User: What surface of the target does this minibinder cover?

Expert: The target is a fungal peptidylprolyl isomerase. The site is a patch of aromatic and aliphatic side chains, bordered by loops containing glycine, proline and arginine. Every effect on binding described here comes from a computed assessment of computed structures, with nothing measured.

User: Here is the target: MGVTKQILKPGNGVDSPKKGDEVAMHYTGWLYNPNQPENKGDKFDSSHDRGQPLRSAIGMGRLIRGWDEGVPQMTVGEEALLTITGDYAYGERGFPGLIPPNATLLFHVQLVAINGKTA

And the 65-residue starting binder: NKHKEKPKVPLKEGSKEMIEFVKKMDKLDDEIEEELKNVRELGMTIFGLYQEWERRADEIEKQFQ

Predicted complex (target, then binder):
């Protein structure tokens, strides 16, 4: 399945990241757990806890595959839920101490800017 | 690290090679867990740490190919 995106708040409808663009993203990530409210299992990371957005090139393999494929589908200002299967995330190895093997992840993401340009 | 990693190259269960692989991966995992604590304290992201962990894990895998 890879990555699926559910729009929570529409963006500007026209400006999407291209491969190699620098995106600024606010996000919170949980282990996907369908037995919990909103499918939110354990929180494992959040840019809000660091007080600033993540900034990184998109589509370049610097993040997880689900982001590299899901974030280019967003427009500036958009908020979305990304559900990312393990093979598009941290795979069979997981991330020791944080994410178990083959875990599906749930991300609330906000595309704040592309190359420094906001909505 | 409660979920033991499996080598990509099949190793015989109970073999000396499997035992050594598990030991090396457990050590790596412990190091990364400790670094994860520092990432939070320094305001760094987990994405870079994961890439480094994968690189080190791949180097361990190569020792058994």
């Amino acid at each position: 399945m890879g990555v699926t995106k559910q729009i929570l708040k529409p963006g500007n409808g026209v400006d999407s990241p291209k491969k190699g663009d620098e995106v600024a993203m606010h996000y919170t990530g949980w282990l996907y757990n369908p037995n919990q409210p909103e499918n939110k299992g354990d929180k494992f990371d959040s840019s809000h806890d660091r007080g600033q957005p993540l900034r990184s090139a998109i589509g370049m393999g610097r993040l997880i595959r689900g982001w590299d494929e899901g974030v280019p589908q967003m427009t500036v200002g958009e908020e979305a839920l990304l559900t990312i299967t393990g093979d598009y995330a941290y795979g069979e190895r997981g991330f020791p101490g944080l994410i178990p093997p083959n875990a599906t992840l749930l991300f609330h993401v906000q595309l704040v800017a592309i190359n420094g340009k906001t909505a | 690290n409660k979920h033991k990693e499996k080598p990509k190259v099949p190793l015989k269960e109970g073999s000396k090679e499997m035992i050594e692989f598990v030991k090396k991966m457990d050590k790596l995992d412990d190091e990364i867990e400790e670094e994860l604590k520092n990432v939070r304290e320094l305001g760094m992201t987990i994405f870079g740490l994961y890439q480094e962990w994968e690189r080190r894990a791949d180097e361990i895998e190569k020792q058994f190919q």

What happens with tyrosine in place of the binder's Glu5 and leucine in place of its Phe47?

Expert: That candidate ranks lower, so the start remains the working design. Position 5 is in a loop and position 47 in the second helix. Neither design is placed reliably on the target, so contacts cannot explain the difference.

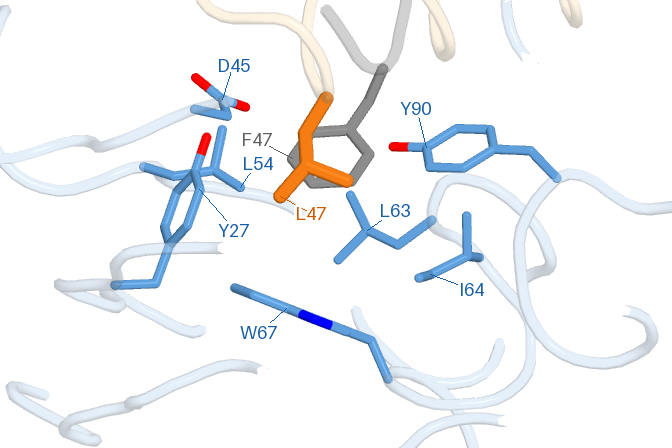
Leucine (orange) in place of binder Phe47 (gray), with target residues in blue, including Tyr27, Leu54, Leu63 and Trp67. Dashes in these pictures mark polar contacts in a single prediction; the description keeps to bonds found in a majority of the models.

User: And tyrosine in place of His3?

Expert: It ranks better and joins the working design. The binder now has a credible position on the target, with Tyr3, in its opening loop, resting against target Pro101. Aromatic rings often stack well on proline, which may account for the gain.

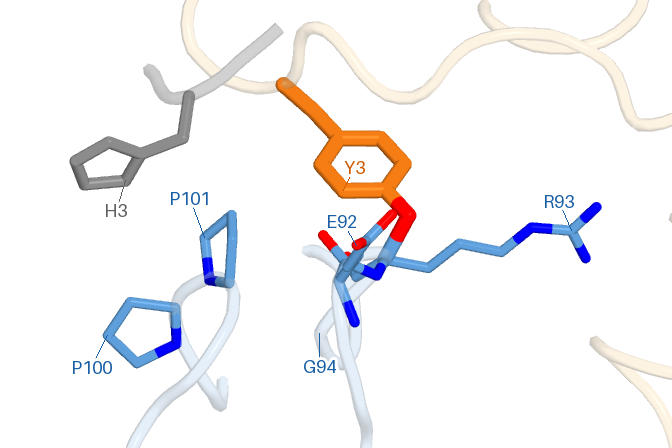
Tyrosine in place of binder His3, with target Glu92, Arg93 and Pro101.

User: What about leucine in place of Phe47 with glycine in place of Ala57?

Expert: Predicted binding is far weaker. In the working design, Phe47 sits among target Tyr27, Leu54, Leu63 and Trp67, while Ala57, further along the second helix, only grazes target Arg93. The candidate has no dependable placement. Leucine may underfill that hydrophobic pocket and glycine may loosen the helix, but their effects cannot be separated.

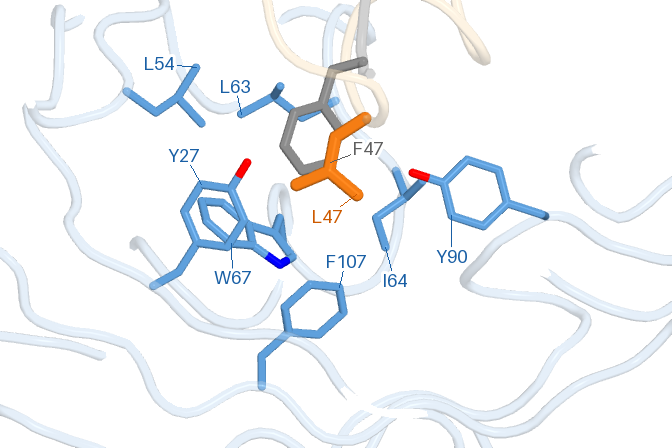
Leucine in place of binder Phe47, with target Tyr27, Leu54, Leu63 and Trp67.

User: How about leucine in place of Lys2, arginine in place of Gly43 and glycine in place of Met44?

Expert: This ranks far worse, and its position on the target is uncertain. All three are loop residues. Lys2 has no lasting contact, Met44 brushes target Arg50, and the backbone of Gly43 hydrogen bonds to that same arginine. A new arginine there could repel it, or strain a turn that depends on glycine's flexibility.

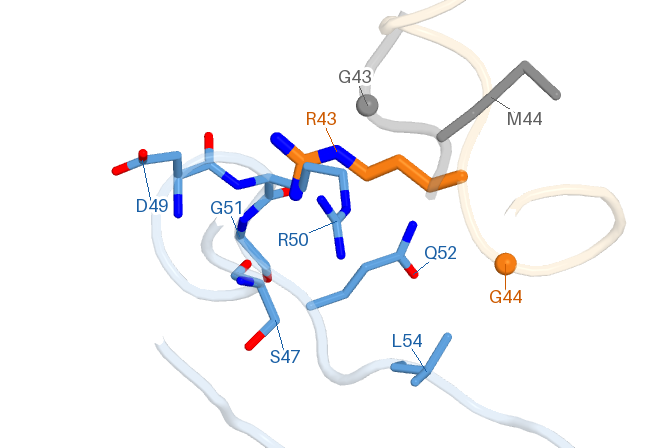
Arginine in place of binder Gly43 and glycine in place of Met44, laid onto the working design's pose, with target Asp49, Arg50 and Leu54.

User: Take aspartate in place of Arg40, phenylalanine in place of Ile46 and arginine in place of Leu49.

Expert: By the model, that candidate is much less likely to bind. Arg40, in the first helix, hydrogen bonds to the backbone of target Phe44. In the second helix, Ile46 nestles against target Phe44, Asp45, Phe95 and Leu98, and Leu49 also meets target Phe95. No clear arrangement replaces these contacts. Extra bulk and a charge plausibly disrupt the largely nonpolar cluster.

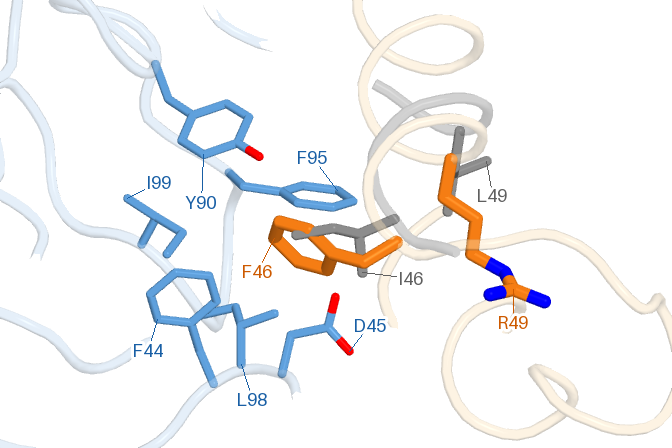
Phenylalanine in place of binder Ile46 and arginine in place of Leu49, with target Phe44, Asp45, Phe95 and Leu98.

User: What does histidine in place of Glu33 do?

Expert: It is predicted to be very damaging. Glu33, in the first helix, lies against target Pro96 and Gly97, and with histidine the binder no longer docks convincingly. The ring may sit awkwardly against that loop, though such modest contacts do not explain so large a drop.

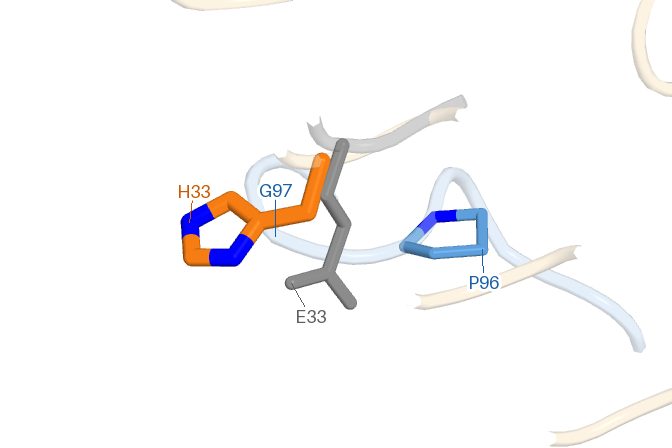
Histidine in place of binder Glu33, with target Pro96 and Gly97.

User: And tryptophan in place of Met44, asparagine in place of Ile46 and isoleucine in place of Ala57?

Expert: Together they rank far lower, leaving the new contacts unresolved. Met44 and Ala57 only skim target Arg50 and Arg93 respectively, whereas Ile46 is well surrounded. Polar asparagine in that greasy setting is a reasonable suspect, though it is not tested alone.

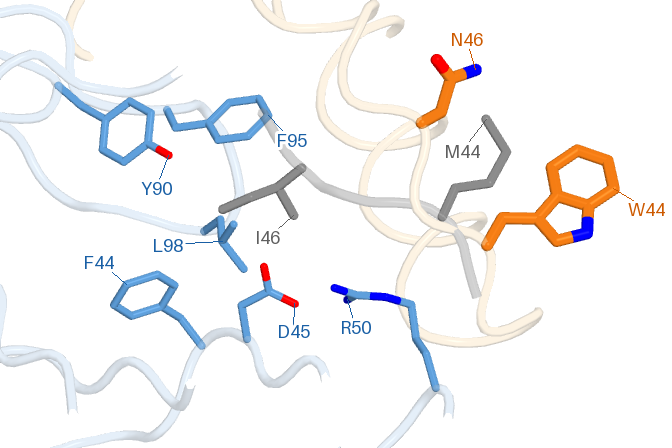
Asparagine in place of binder Ile46 and tryptophan in place of Met44, laid onto the working design's pose, with target Phe44, Arg50, Phe95 and Leu98.

User: How does glutamine in place of Tyr3 fare with aspartate in place of Met44?

Expert: Predicted binding is much weaker, with no settled placement. Glutamine removes the ring that meets target Pro101, perhaps undoing the earlier gain. Aspartate could in principle attract nearby target Arg50, but there is no sign of that pairing.

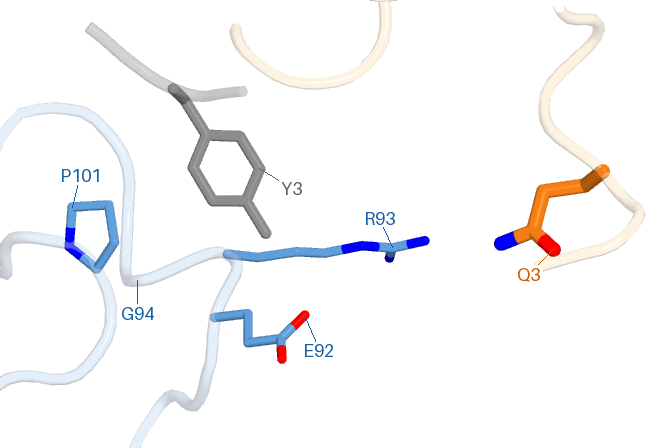
Glutamine in place of binder Tyr3, laid onto the working design's pose, with target Glu92, Arg93 and Pro101.

User: Consider leucine in place of Tyr3, asparagine in place of Glu5 and tyrosine in place of Phe47.

Expert: The candidate ranks far worse and cannot be positioned with confidence. It alters contacts with target Pro101 at position 3, target Arg93 at position 5, and the hydrophobic pocket at position 47. Burying tyrosine's hydroxyl without a partner could be costly, but the loop substitutions may contribute too.

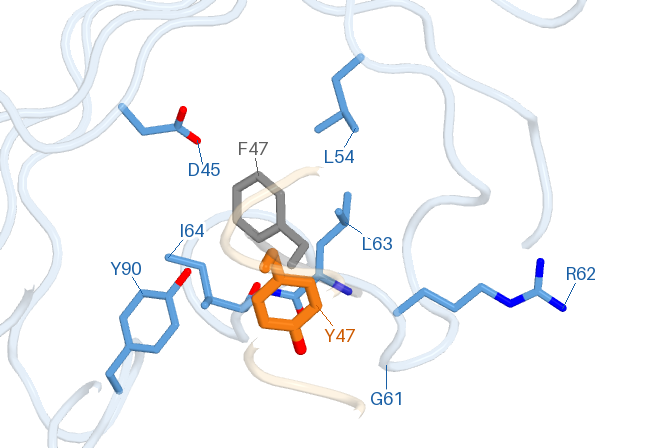
Tyrosine in place of binder Phe47, with target Leu54, Leu63 and Tyr90.

User: What about tyrosine in place of Gln51 and asparagine in place of Trp53?

Expert: This pair, in the second helix, ranks much lower. Gln51 hydrogen bonds to the backbone of target Gly61 and touches target Arg62, while Trp53 covers target Arg93 and Pro96. The candidate's contacts are uncertain. Asparagine may be too small to replace a broad ring, or tyrosine may crowd its neighbors.

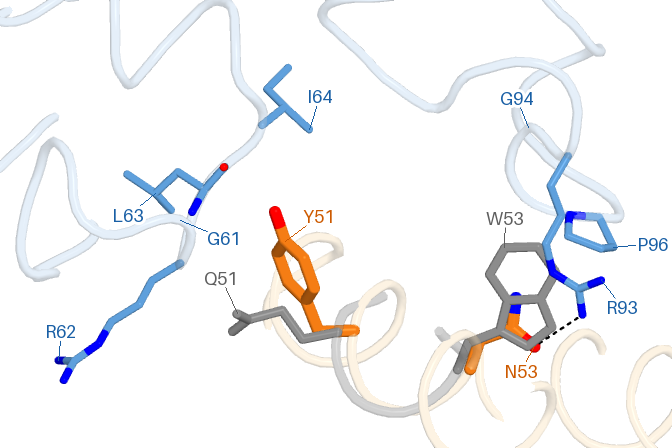
Tyrosine in place of binder Gln51 and asparagine in place of Trp53, with target Gly61, Arg62, Arg93 and Pro96.

User: And glutamine in place of Leu49?

Expert: It ranks worse. Leu49 leans on target Phe95, and with glutamine the model finds no reliable fit. Since the side chains are similar in size, this single substitution suggests that the target ring prefers a nonpolar neighbor.

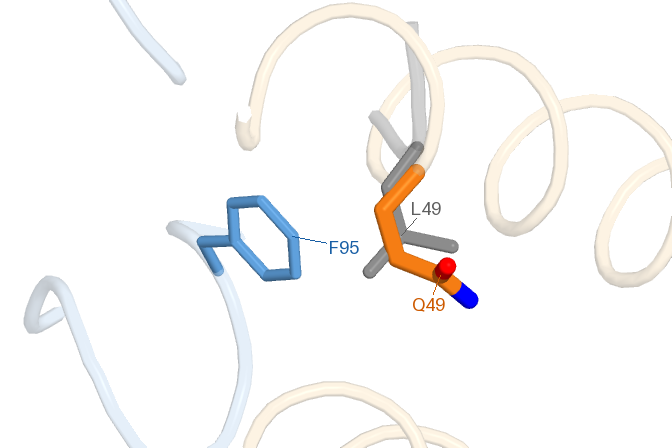
Glutamine in place of binder Leu49, with target Phe95.

User: What about leucine in place of Gln51 and tyrosine in place of Trp53?

Expert: Predicted binding is far stronger, and both are carried forward. Leu51 gives up the hydrogen bond to target Gly61 but stays against target Arg62, and Tyr53 still covers target Arg93 and Pro96. Elsewhere, binder Ile32, Leu36 and Ala57 settle against target Pro96, Phe95 and Arg93 respectively, and binder Lys8 no longer sits near the like charge of target Arg93. Tyr3 loses target Pro101, and Ile46 loses target Phe44. Leucine may suit arginine's nonpolar stem, and a smaller ring may let the helices sit closer, but neither can be credited alone.

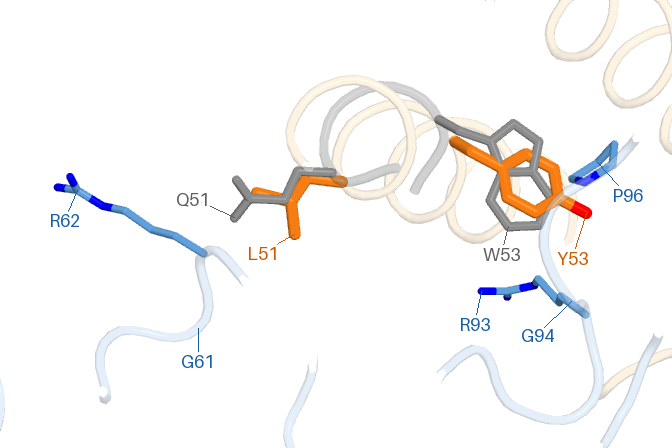
Tyrosine in place of binder Trp53 and leucine in place of Gln51, with target Gly61, Arg62, Arg93 and Pro96.

User: Take aspartate in place of Arg40, isoleucine in place of Ala57 and asparagine in place of Glu61.

Expert: This ranks higher and becomes the working design. Position 40 trades its hydrogen bond to target Phe44 for contact with target Arg50, where a negative charge seems a better match. Ile57 offers target Arg93 a larger surface, while Asn61, late in the second helix, drops a salt bridge to it. Tyr3 now meets target Glu92 and Arg93, and Ile46 regains target Phe44 but leaves Phe95. Ile32 parts from target Pro96, and Thr45 from target Arg50. Asp40 and Ile57 both appear in earlier low-ranking candidates, so a group's result need not apply to each member.

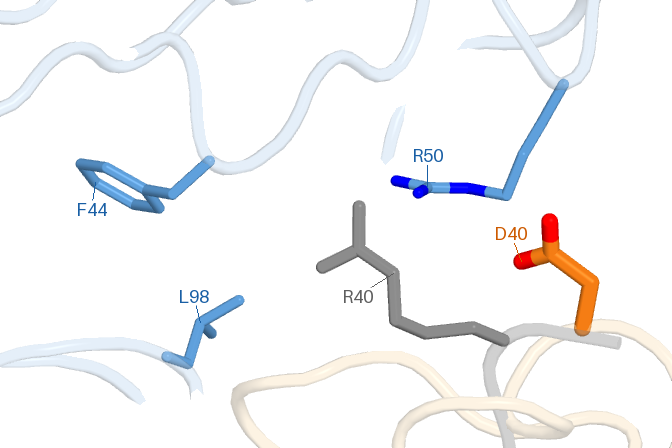
Aspartate in place of binder Arg40, with target Phe44, Arg50 and Leu98.

User: How about serine in place of Glu5, histidine in place of Glu33 and glutamine in place of Tyr50?

Expert: That ranks far lower. Ser5 reduces a salt bridge with target Arg93 to a hydrogen bond, and His33 still touches target Pro96 and Gly97. In the second helix, Gln50 stays against target Tyr90 and Phe95 but lacks tyrosine's hydrogen bonds to target Arg93 and the Gly94 backbone. New contacts from Ile32 to target Pro96 and Tyr53 to target Phe95 do not compensate. The thinner polar network may matter, although histidine alone is already predicted to be damaging in an earlier design.

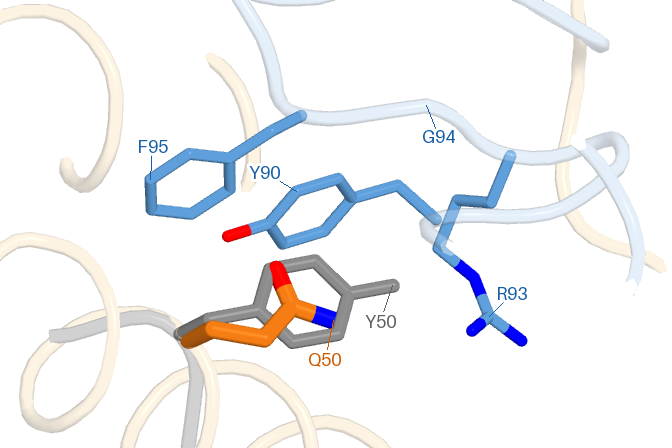
Glutamine in place of binder Tyr50, with target Tyr90, Arg93, Gly94 and Phe95.

User: And methionine in place of Phe47 with glutamate in place of Ile57?

Expert: The model makes binding much less likely and gives no trustworthy placement. Flexible methionine may fill the pocket less well than a rigid ring. Glutamate removes isoleucine's nonpolar surface beside target Arg93, and any charge attraction fails to rescue the pair.

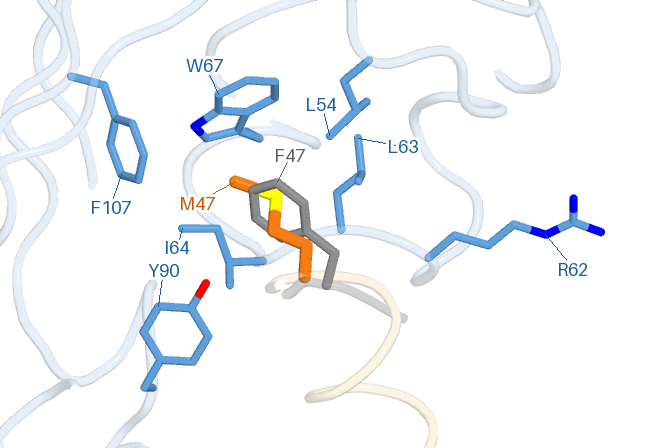
Methionine in place of binder Phe47, with target Leu54, Leu63 and Trp67.

User: What does glutamate in place of Asp29 do?

Expert: It is predicted to be tolerated, ranking about the same, and Asp29 stays. Either acid reaches target Pro96 from the first helix, so the extra length seems unimportant. Binder Leu36 gains a contact with target Gly97 without evident benefit.

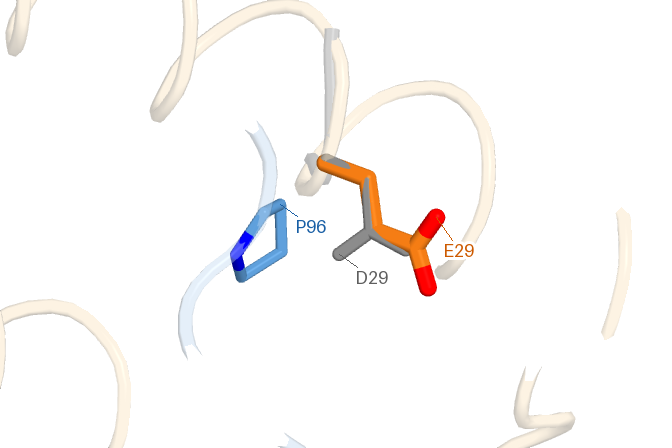
Glutamate in place of binder Asp29, with target Pro96.

User: Consider threonine in place of Asp40, threonine in place of Ile46 and aspartate in place of Phe47.

Expert: Predicted binding is far weaker, and the docking becomes uncertain. The candidate removes the acid beside target Arg50, shrinks the side chain against target Phe44, Asp45 and Leu98, and offers the hydrophobic pocket a charge. That charge is probably the costliest, judging from chemistry alone.

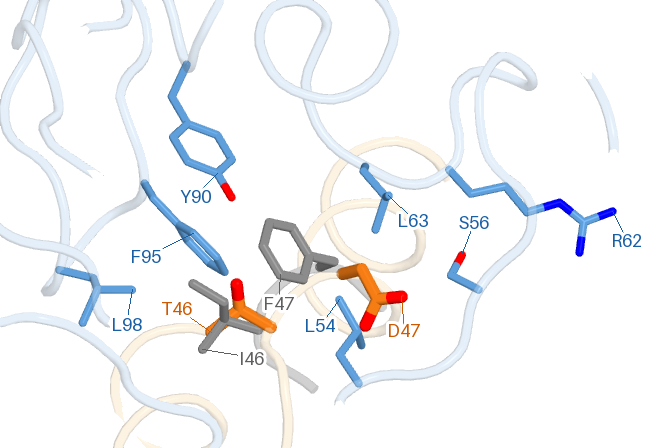
Aspartate in place of binder Phe47 and threonine in place of Ile46, laid onto the working design's pose, with target Leu54, Leu63, Phe95 and Leu98.

User: And isoleucine in place of Glu33?

Expert: The ranking is essentially unchanged, so Glu33 remains. Isoleucine keeps the contact with target Pro96 and loses the one with Gly97. A negative charge appears unnecessary here, so histidine's penalty likely reflects something particular to that side chain.

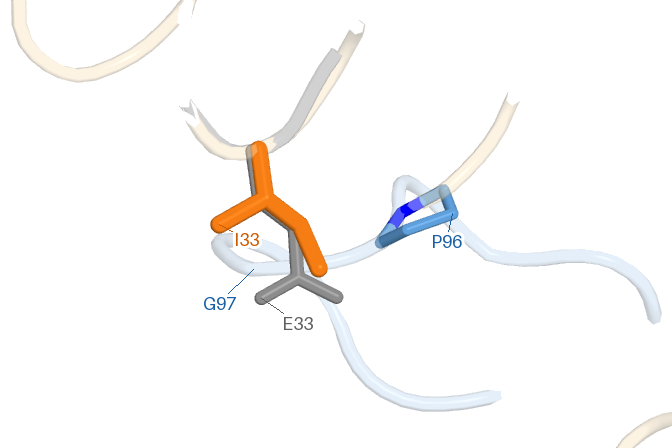
Isoleucine in place of binder Glu33, with target Pro96 and Gly97.

User: What about glycine in place of Ile57?

Expert: It ranks worse. Glycine does not reach target Arg93, which also loses its hydrogen bond from binder Tyr50 and its salt bridge with binder Glu54. Leu36 gains target Gly97 and Ile46 gains target Phe95, without making up the loss. Isoleucine may hold the arginine in position for its polar partners, and glycine may also weaken the helix.

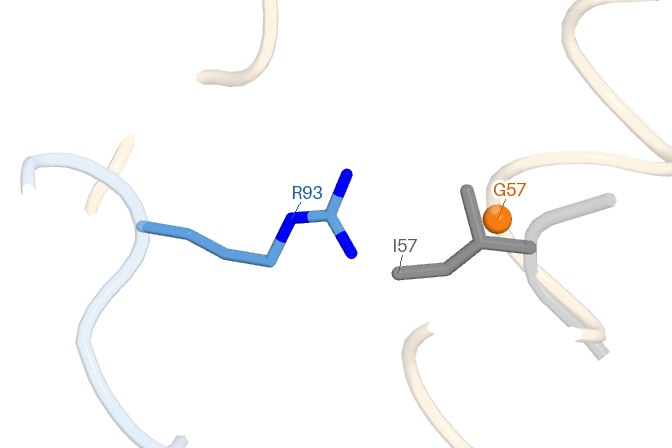
Glycine in place of binder Ile57, with target Arg93.

User: Which design ranks highest overall?

Expert: The one carrying Tyr3, Asp40, Leu51, Tyr53, Ile57 and Asn61. It ranks far better than the start, and its interface is predicted with confidence.

Its sequence is: NKYKEKPKVPLKEGSKEMIEFVKKMDKLDDEIEEELKNVDELGMTIFGLYLEYERRIDEINKQFQ

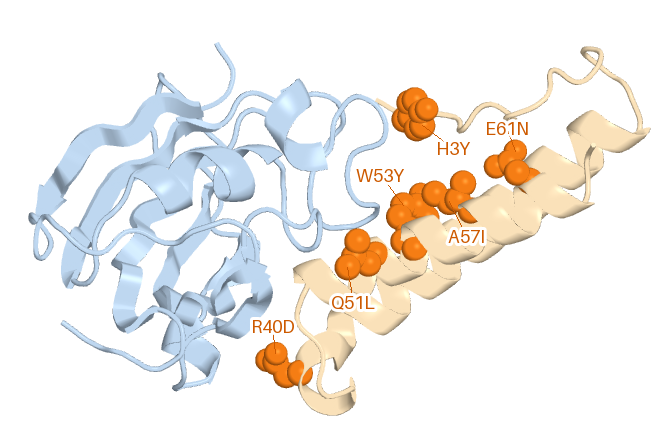
The whole final complex, with the target pale blue, the binder pale orange and side chains that differ from the start as orange spheres.

User: So what does this target want from a binder?

Expert: The predictions favor a hydrophobic center: phenylalanine at binder position 47 in the pocket of target Tyr27, Leu54, Leu63 and Trp67, isoleucine at 46 beside it, and leucines at 36 and 49 against target Phe95. Every candidate altering 46 or 47 ranks lower, though always with other substitutions present.

They also favor surrounding target Arg93, with binder acids at 5 and 54, a hydrogen-bonding tyrosine at 50, rings at 3 and 53, and isoleucine at 57. Leucine at 51 and aspartate at 40 appear to suit target Arg62 and Arg50, on the evidence of combined substitutions. At the edge, position 29 accepts either acid, and 33 accepts glutamate or isoleucine.

The predictions argue against polar or charged side chains in the hydrophobic center, histidine at 33, glycine at 57 and, less certainly, giving up the rings at 3, 47, 50 or 53.